# Mutating a minibinder against a TetR family regulator

Our target is a TetR family transcriptional regulator from Micromonosporaceae.

Target sequence: MFMTQMTKDDWFRVASRQLVEHGEQGLTLAALTSAAGVTQGSFYHHFGGQAGFVEAFLAHLAARAFIDVSAAADEDSTTPAGARRALRRLVEIIAAEDLELEAAVRRWSQSNARVAEVVAEIDSRRGELLGRLFLVATGDPSRAAHLTRLNGTFYLGAVHSRPVVQGEEYARMARDLERLIEPPEATP

Starting binder sequence: MDREEIEELRRRLEKRYKKIIKRAEGVEMDDDSMPARNIRHIKRKHRRIKKMKPETEAQRLFTAAELKDFAMALEIFEKWLEELREEMEERER

Modelled complex:
Amino acid sequence: MFMTQMTKDDWFRVASRQLVEHGEQGLTLAALTSAAGVTQGSFYHHFGGQAGFVEAFLAHLAARAFIDVSAAADEDSTTPAGARRALRRLVEIIAAEDLELEAAVRRWSQSNARVAEVVAEIDSRRGELLGRLFLVATGDPSRAAHLTRLNGTFYLGAVHSRPVVQGEEYARMARDLERLIEPPEATP
Amino acid sequence: MDREEIEELRRRLEKRYKKIIKRAEGVEMDDDSMPARNIRHIKRKHRRIKKMKPETEAQRLFTAAELKDFAMALEIFEKWLEELREEMEERER
């Protein structure tokens, strides 16, 4: 008698752990079903096969990334102060994320063109949000573009560091970076 | 997107939001699950976009981008909601 009925979300949690621990080899049908403790029939019921699973998992990762990024902006983000608050909120959102998984996804993208496409789309959406927030904050399109690229470079550095820069360490570094690039208002 | 297009999109998304929230009533979601995170995000986004009152072209462009993001969040949740409702129906058999 089977004791557990897995949802798609349960499968994605298993897959995330498998990817972090074993890379792409953790996502084979055999690896996933063994890790989940269920039959291959259960897997096929949800996904129709390995290719269907990969597409569903990538869609899940993209949706998660999108929701997290889009959560930063609010109604007062059309003012410089509001945009700066949204930028700081994004730092806190990212600091709360599992950046070990993000690192694993980016490693996977190096050997899988479809994953690379999904990562690029996520990065583009993040860049669009950052770009409009920095533009509101600075009033200067050239500076906004530079700060967007600086932020993206810092993020990738954190993700690819060993150990991964995440959690409070990420948030502290991001705040220190913000302080270094903001002009002191009271200092001549 | 001009002023009229923004308001039309806002009205359409308000209707879609209300329908989706109603359909989500009574559906079980683990607090840590993606559907639970998404519905909380959608509710926060809805409150925020209702307060946006763009007066300049730059503000309208920002608002349009936020409305597009809201539309995408609704689409994502709608797909998850349908899957959750199907799972509930299967359990009741």
């Amino acid at each position: 008698m089977f004791m557990t009925q897995m949802t798609k979300d349960d499968w994605f949690r298993v897959a995330s752990r498998q990817l972090v621990e074993h890379g792409e080899q953790g996502l084979t049908l055999a690896a996933l079903t063994s890790a989940a403790g269920v039959t291959q029939g259960s897997f096929y019921h949800h996904f129709g096969g390995q290719a269907g699973f990969v597409e569903a998992f990538l869609a899940h990762l993209a949706a998660r990334a999108f929701i997290d990024v889009s959560a930063a902006a609010d109604e007062d983000s059309t003012t410089p102060a509001g945009a700066r608050r949204a930028l700081r909120r994004l730092v806190e959102i990212i600091a709360a994320e599992d950046l070990e998984l993000e690192a694993a996804v980016r490693r996977w993208s190096q050997s899988n063109a479809r994953v690379a496409e999904v990562v690029a789309e996520i990065d583009s959406r993040r860049g669009e949000l950052l770009g409009r927030l920095f533009l509101v904050a600075t009033g200067d399109p050239s500076r906004a573009a530079h700060l967007t690229r600086l932020n993206g470079t810092f993020y990738l550095g954190a993700v690819h560091s060993r150990p991964v820069v995440q959690g409070e360490e990420y948030a502290r570094m991001a705040r220190d970076l913000e302080r270094l690039i903001e002009p002191p208002e009271a200092t001549p | 997107m001009d002023r009229e297009e923004i308001e039309e999109l806002r009205r359409r998304l308000e209707k879609r939001y209300k329908k989706i929230i109603k359909r989500a009533e009574g559906v079980e979601m683990d607090d840590d699950s993606m559907p639970a995170r998404n519905i909380r995000h959608i509710k926060r986004k809805h409150r925020r976009i209702k307060k946006m009152k763009p007066e300049t072209e730059a503000q309208r462009l920002f608002t349009a981008a936020e409305l597009k993001d809201f539309a995408m969040a609704l689409e994502i949740f709608e797909k998850w909601l349908e899957e959750l409702r199907e799972e509930m129906e299967e359990r009741e058999r």

Every structure and binding outcome here is a prediction, drawn from computed interfaces rather than from measurements.

## A65→G

We begin in the binder's third helix with A65→G, and the predicted affinity improves greatly. The alanine rests against the target's R132, whereas glycine, with no side chain, only grazes it. Farther along the helix, binder W80 picks up a contact with target I67.

Glycine usually costs a helix some stability, so why might it help? Perhaps the methyl group crowds R132, and removing it lets the helix settle closer. That is an inference, since the contacts alone hardly explain so large a gain. This design becomes our template, the one we mutate and compare against.

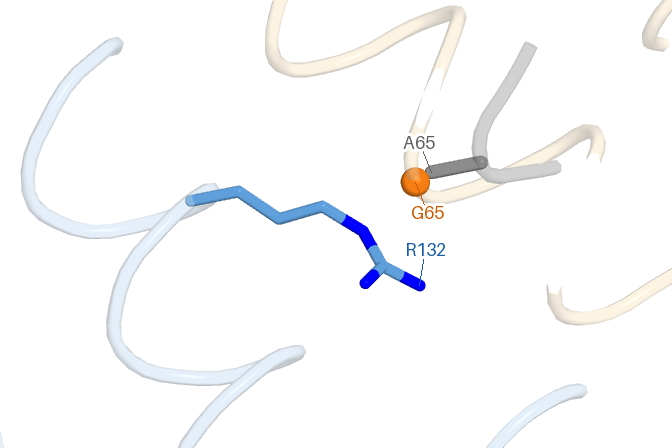
A65→G beside target R132, with the old side chain in gray, the new one in orange and the target's residues in blue. Dashes in these pictures mark polar contacts in a single prediction; the text goes by what most predictions agree on, which may be fewer bonds.

## H41→R

With H41→R, in the second helix, the complex is predicted to hold together less tightly than the template's. Histidine lies against target I67, S70 and A71, and arginine keeps only I67. Elsewhere, binder E90 gains a hydrogen bond to target H45, while binder I76 loses target F66. A compact ring seems to fill this uncharged patch better than a long, flexible, charged chain. We keep the histidine.

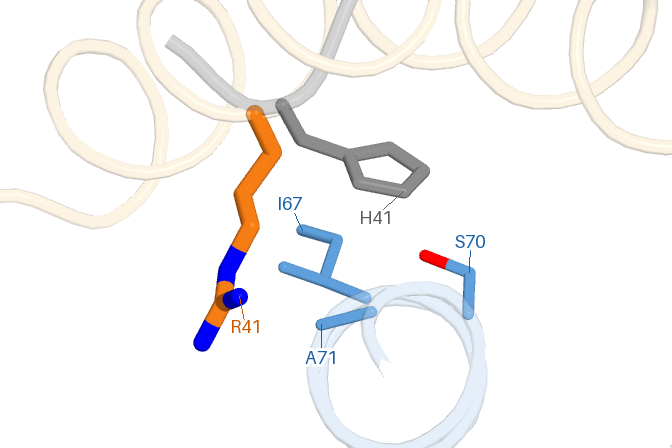
H41→R with target I67, S70 and A71.

## A73→I

According to the structural model, A73→I in the third helix leaves binding essentially unaffected. Alanine scarcely reaches the target's F66, and the larger isoleucine makes a proper hydrophobic contact with it. Binder F62 also gains the target's own A73. But in the second helix, binder M34 loses target H60 and R64, and binder N38 loses target I67. The gains and losses may simply cancel, and the template stays as it is.

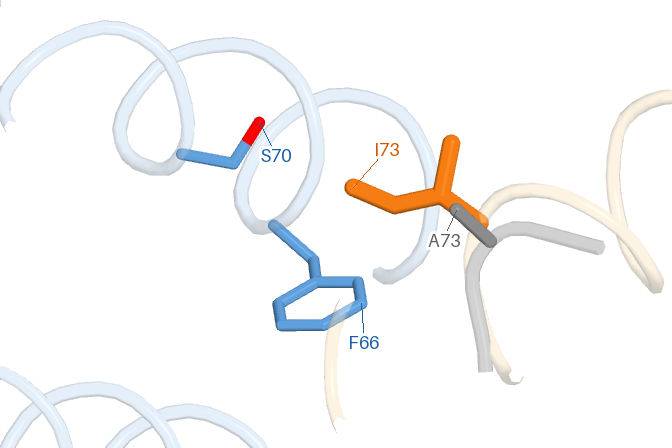
A73→I with target F66 and S70.

## F62→L

Next, F62→L makes the modelled binder less sticky toward the target. This third-helix phenylalanine nestles among target S77, T78, R132, L133 and V136. Leucine is hydrophobic too, but smaller, and it lets go of S77 and L133. Binder R48 finds a hydrogen bond to S77, while M34, M52 and W80 each give up some packing. The site appears to need the breadth of an aromatic ring, so the phenylalanine stays.

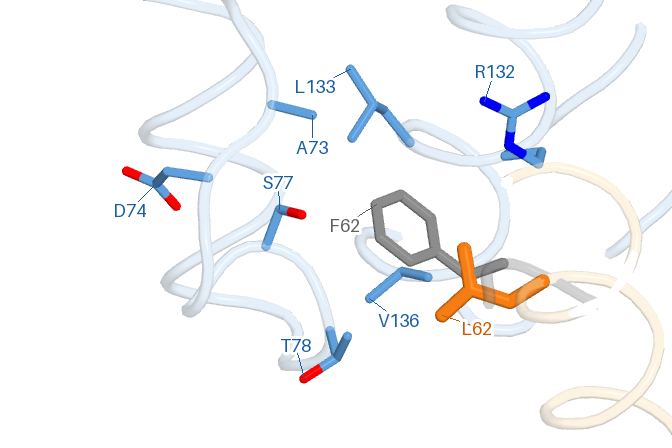
F62→L with target S77, T78, R132, L133, V136 and their neighbors.

## L61→Q

The L61→Q variant, one position earlier, shows improved binding in the prediction. Both leucine and glutamine merely brush the target's L135, so the contacts do not account for the gain. A polar side chain may be more comfortable at this rim of the interface, though that is a guess. We carry Q61 forward alongside G65.

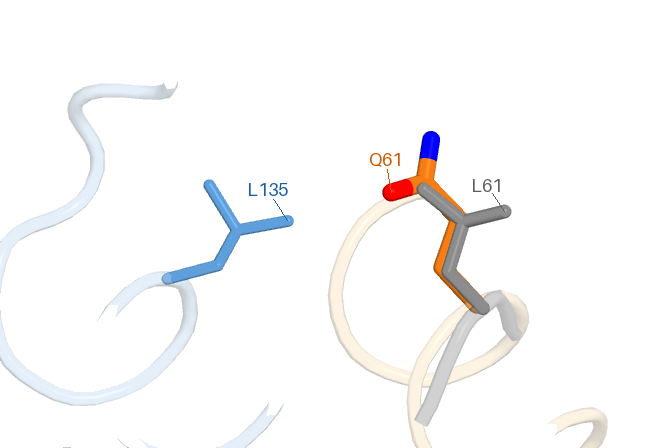
L61→Q near target L135.

## R3→K, M72→Y and A73→F

Against the target, the variant combining R3→K, M72→Y and A73→F is predicted to outperform the template. Position 3, in the first helix, has no lasting target contact before or after. In the third helix, Y72 lies against target F66 and R125, as methionine did, now offering them a flat ring. F73 goes well beyond alanine's light touch on F66 and engages target F66, I67 and S70.

Around them, binder M34 gains target A63, A58 gains L135, and Q59 hydrogen-bonds to the backbone of T78. Binder K45 loses its bond to the backbone of target S70, and I76 loses F66. Aromatic packing around F66 is an attractive explanation, but the mutations arrive together, so we cannot credit any one of them. All three enter the template.

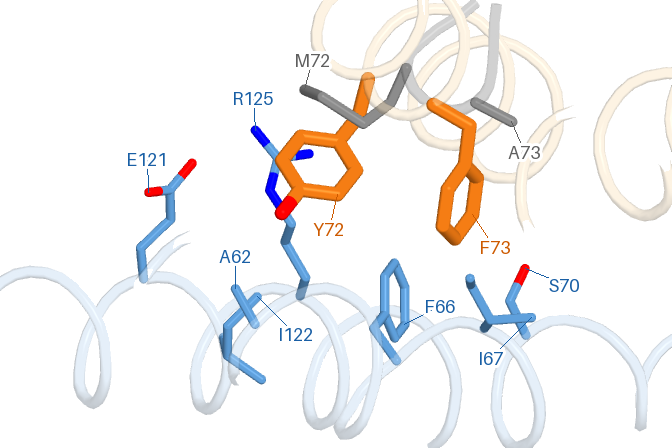
M72→Y and A73→F with target F66, I67, S70, R125 and nearby residues.

## F62→L, E66→K and D69→Y

Now take F62→L, E66→K and D69→Y, all in the third helix. Predicted affinity is severely compromised, and the binder adopts a different pose. In the template, binder E66 and D69 both form salt bridges with target R132, and D69 also touches target F66. One mutation reverses a charge, another removes one, and both bridges disappear.

In the new pose, K66 bonds to the backbone of target S70 and A73. Y69 bonds to the backbone of target I67 and lies among D68, V69, S70, R125, R126 and L129. L62 leaves the phenylalanine's site and touches only target A73. New contacts, then, need not mean a better design. Losing the acids plausibly matters, but F62→L is unfavorable even alone, so we cannot apportion the damage. None is kept.

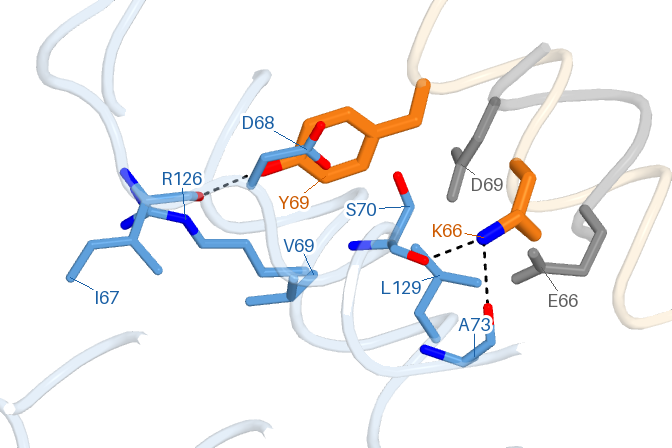
D69→Y and E66→K with target I67, D68, V69, S70, A73, R126 and L129.

## D30→T

With D30→T, in a binder loop, the complex is expected to be about as tight as the template's. Aspartate just skims the target's T7, and threonine has no persistent partner at all. This peripheral position seems to contribute little either way, and we stay with D30.

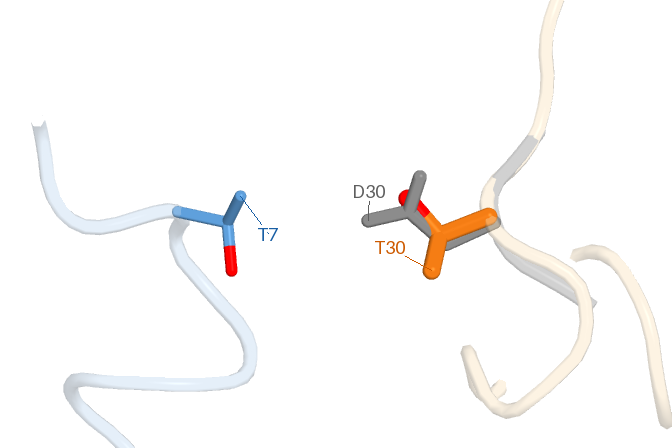
D30→T near target T7.

## F73→N

In the structural model, F73→N decreases binding to the target. The small, polar asparagine still meets target F66 but no longer covers I67 or S70. Binder M34 and A58 lose target A63 and L135, K45 shifts its hydrogen bond to the backbone of S70, and D69 comes close to the like-charged target E128.

This time position 73 changes alone, which supports a role for its ring. Recall that isoleucine also reached just F66 and brought no gain over alanine. What seems to count is spanning the wider patch, so F73 remains.

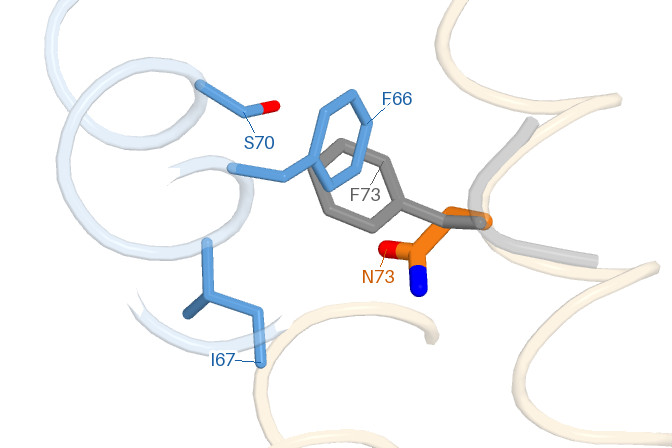
F73→N with target F66, I67 and S70.

## K45→R

Back in the second helix, K45→R renders the binder less sticky in the prediction. Lysine hydrogen-bonds to target S70. Arginine keeps that bond and adds one to the same residue's backbone, but it also brings its positive charge near target R132. Meanwhile, binder R48 loses its bond to the backbone of target A71, and M52 loses T78. Repulsion and disturbed neighbors probably outweigh the extra bond, and we keep lysine.

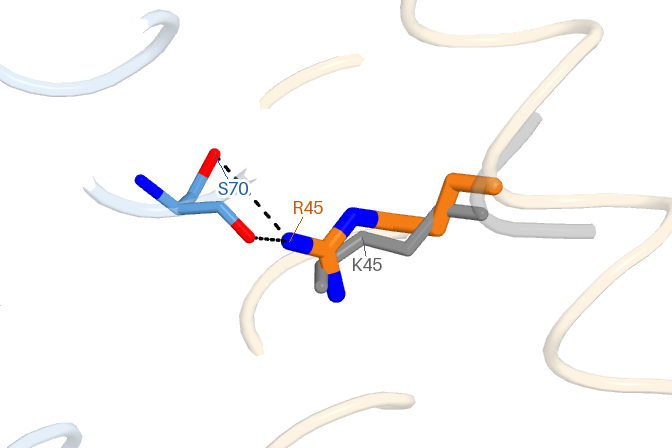
K45→R with target S70.

## F62→G

The F62→G variant shows sharply reduced binding in the model. Of the ring's contacts with target S77, T78, R132, L133 and V136, only a faint brush with R132 survives. The second helix rearranges its contacts too. Binder K45 and R48 find target D74, and R48 also reaches S77, but R48 releases the backbone of A71 and A73, and K51 loses its packing with E75.

Compare the glycine at position 65, which removed just a methyl group. Here it removes what looks like an anchor, and the loss is large where leucine's was more moderate. We retain F62.

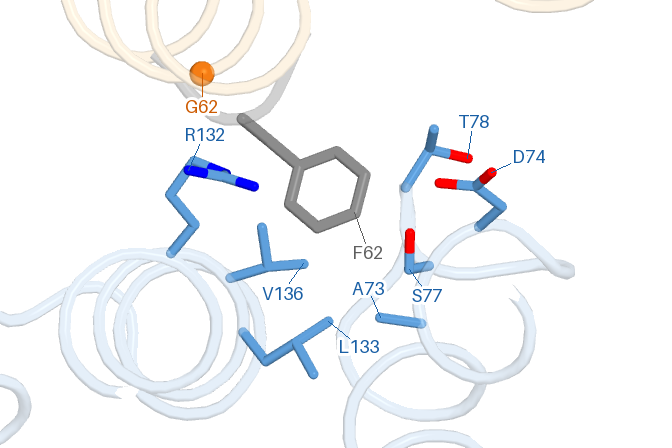
F62→G with target S77, T78, R132, L133, V136 and their neighbors.

## R37→N, F62→Y and E83→S

The variant carrying R37→N, F62→Y and E83→S is predicted to perform far worse than the template. In the second helix, R37 forms a salt bridge with target D68, while asparagine holds on to nothing. In the third, S83 replaces a salt bridge to target K8 with hydrogen bonds. Y62 touches the same residues as phenylalanine. Elsewhere, binder M52 loses target E75 and T78, and binder K79 approaches the like-charged target R114.

The lost charge pairs are natural suspects, but tyrosine's hydroxyl could also sit poorly in a partly hydrophobic site. We cannot separate these effects, and the template is unchanged.

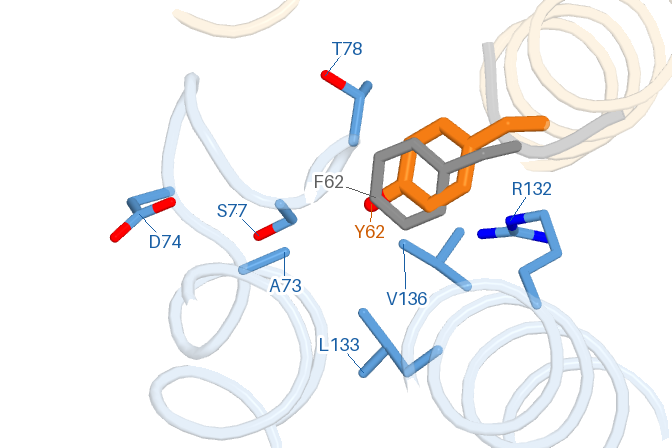
F62→Y with target S77, T78, R132, L133, V136 and their neighbors.

## R37→Y

For R37→Y, the predicted affinity is about unaltered. The salt bridge to target D68 goes, but tyrosine hydrogen-bonds to that same aspartate and lays its ring against target R64 and I67. Binder K45 also gains a bond to the backbone of target S70. So a positive charge is apparently dispensable here, at least when other contacts replace it. With no net gain, R37 stays.

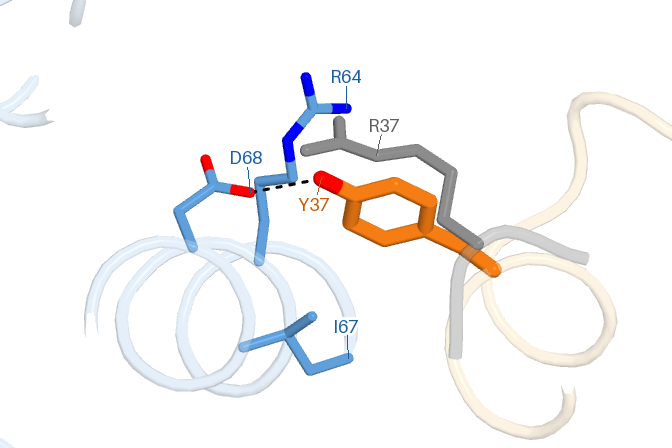
R37→Y with target R64, I67 and D68.

## K68→F

With K68→F, in the third helix, the computed complex is roughly as tight as the template's. Lysine pairs with target E128, and phenylalanine finds no regular partner. Losing a salt bridge at no evident cost suggests that this one is worth little, as is common for charge pairs exposed to water. We leave K68 in place.

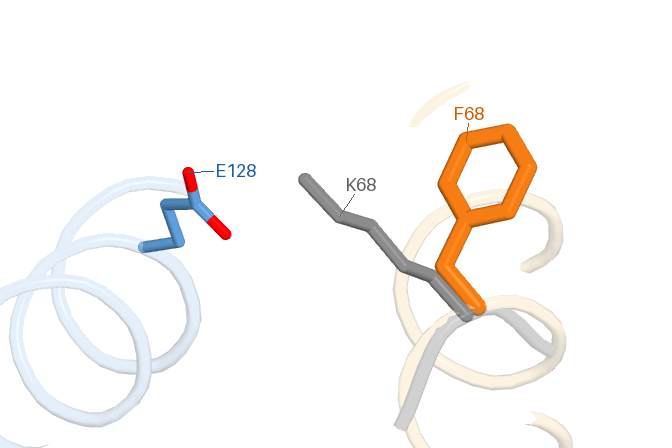
K68→F near target E128.

## D30→Y, Q61→S and E66→K

According to the model, D30→Y, Q61→S and E66→K together greatly decrease binding. In the template, the loop residue D30 grazes target T7, Q61 grazes R132 and L135, and E66 forms a salt bridge with R132. The variant has no reliably predicted placement, so we cannot describe its new contacts.

Both designs containing E66→K fare very poorly, which would fit repulsion between lysine and R132. Still, we never see that mutation alone. We take none of these forward.

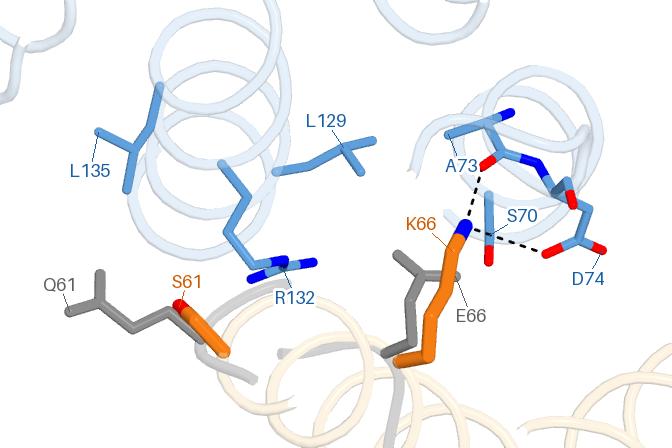
E66→K and Q61→S with target S70, A73, D74, L129, R132 and L135.

## K68→I

In the prediction, K68→I leaves the binder no more or less sticky toward the target. Like phenylalanine, isoleucine gives up the salt bridge to target E128 and makes no stable contact in return. An aromatic and a branched side chain thus agree, suggesting that this position is tolerant. The template keeps its lysine.

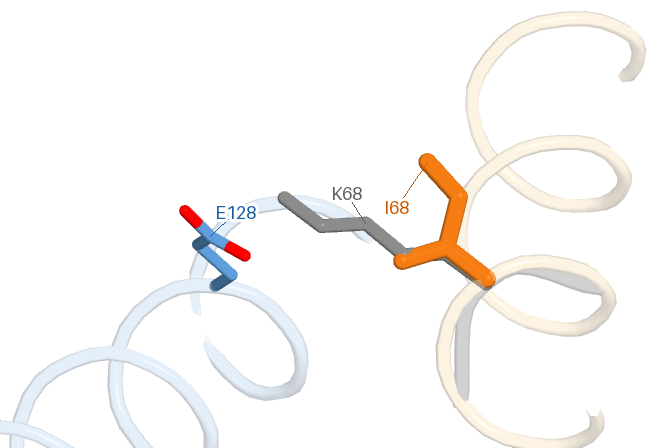
K68→I near target E128.

## What this target wants from a binder

Our best design carries R3→K, L61→Q, A65→G, M72→Y and A73→F. It is predicted to bind far better than the starting design, with a confidently modelled interface.

Final binder sequence: MDKEEIEELRRRLEKRYKKIIKRAEGVEMDDDSMPARNIRHIKRKHRRIKKMKPETEAQRQFTAGELKDFAYFLEIFEKWLEELREEMEERER

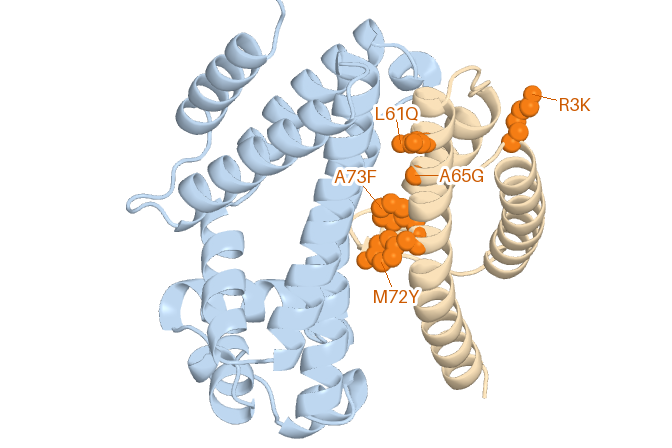
The whole final complex, with the target in pale blue, the binder in pale orange and the side chains that differ from the start as orange spheres.

The predictions favor an interface carried by the binder's second and third helices, with phenylalanine at two sites. Binder F62 fills the space among target S77, T78, R132, L133 and V136. Binder F73 covers target F66, I67 and S70, with Y72 beside it against F66 and R125. Near target R132, they favor glycine over alanine at binder position 65, and at the rim, glutamine over leucine at 61.

Polar contacts surround this core. The favored design keeps acids at binder positions 66 and 69 for target R132, and at 83 and 87 for target K8, although their individual worth is untested. Next to target S70, histidine at 41 and lysine at 45 are both preferred to arginine. Position 37 accepts arginine or tyrosine, each engaging target D68, while 68 and 30 tolerate the single substitutions tried.

The predictions argue against shrinking either phenylalanine, and suggest caution about bringing positive charge near target R132 or removing several salt bridges at once.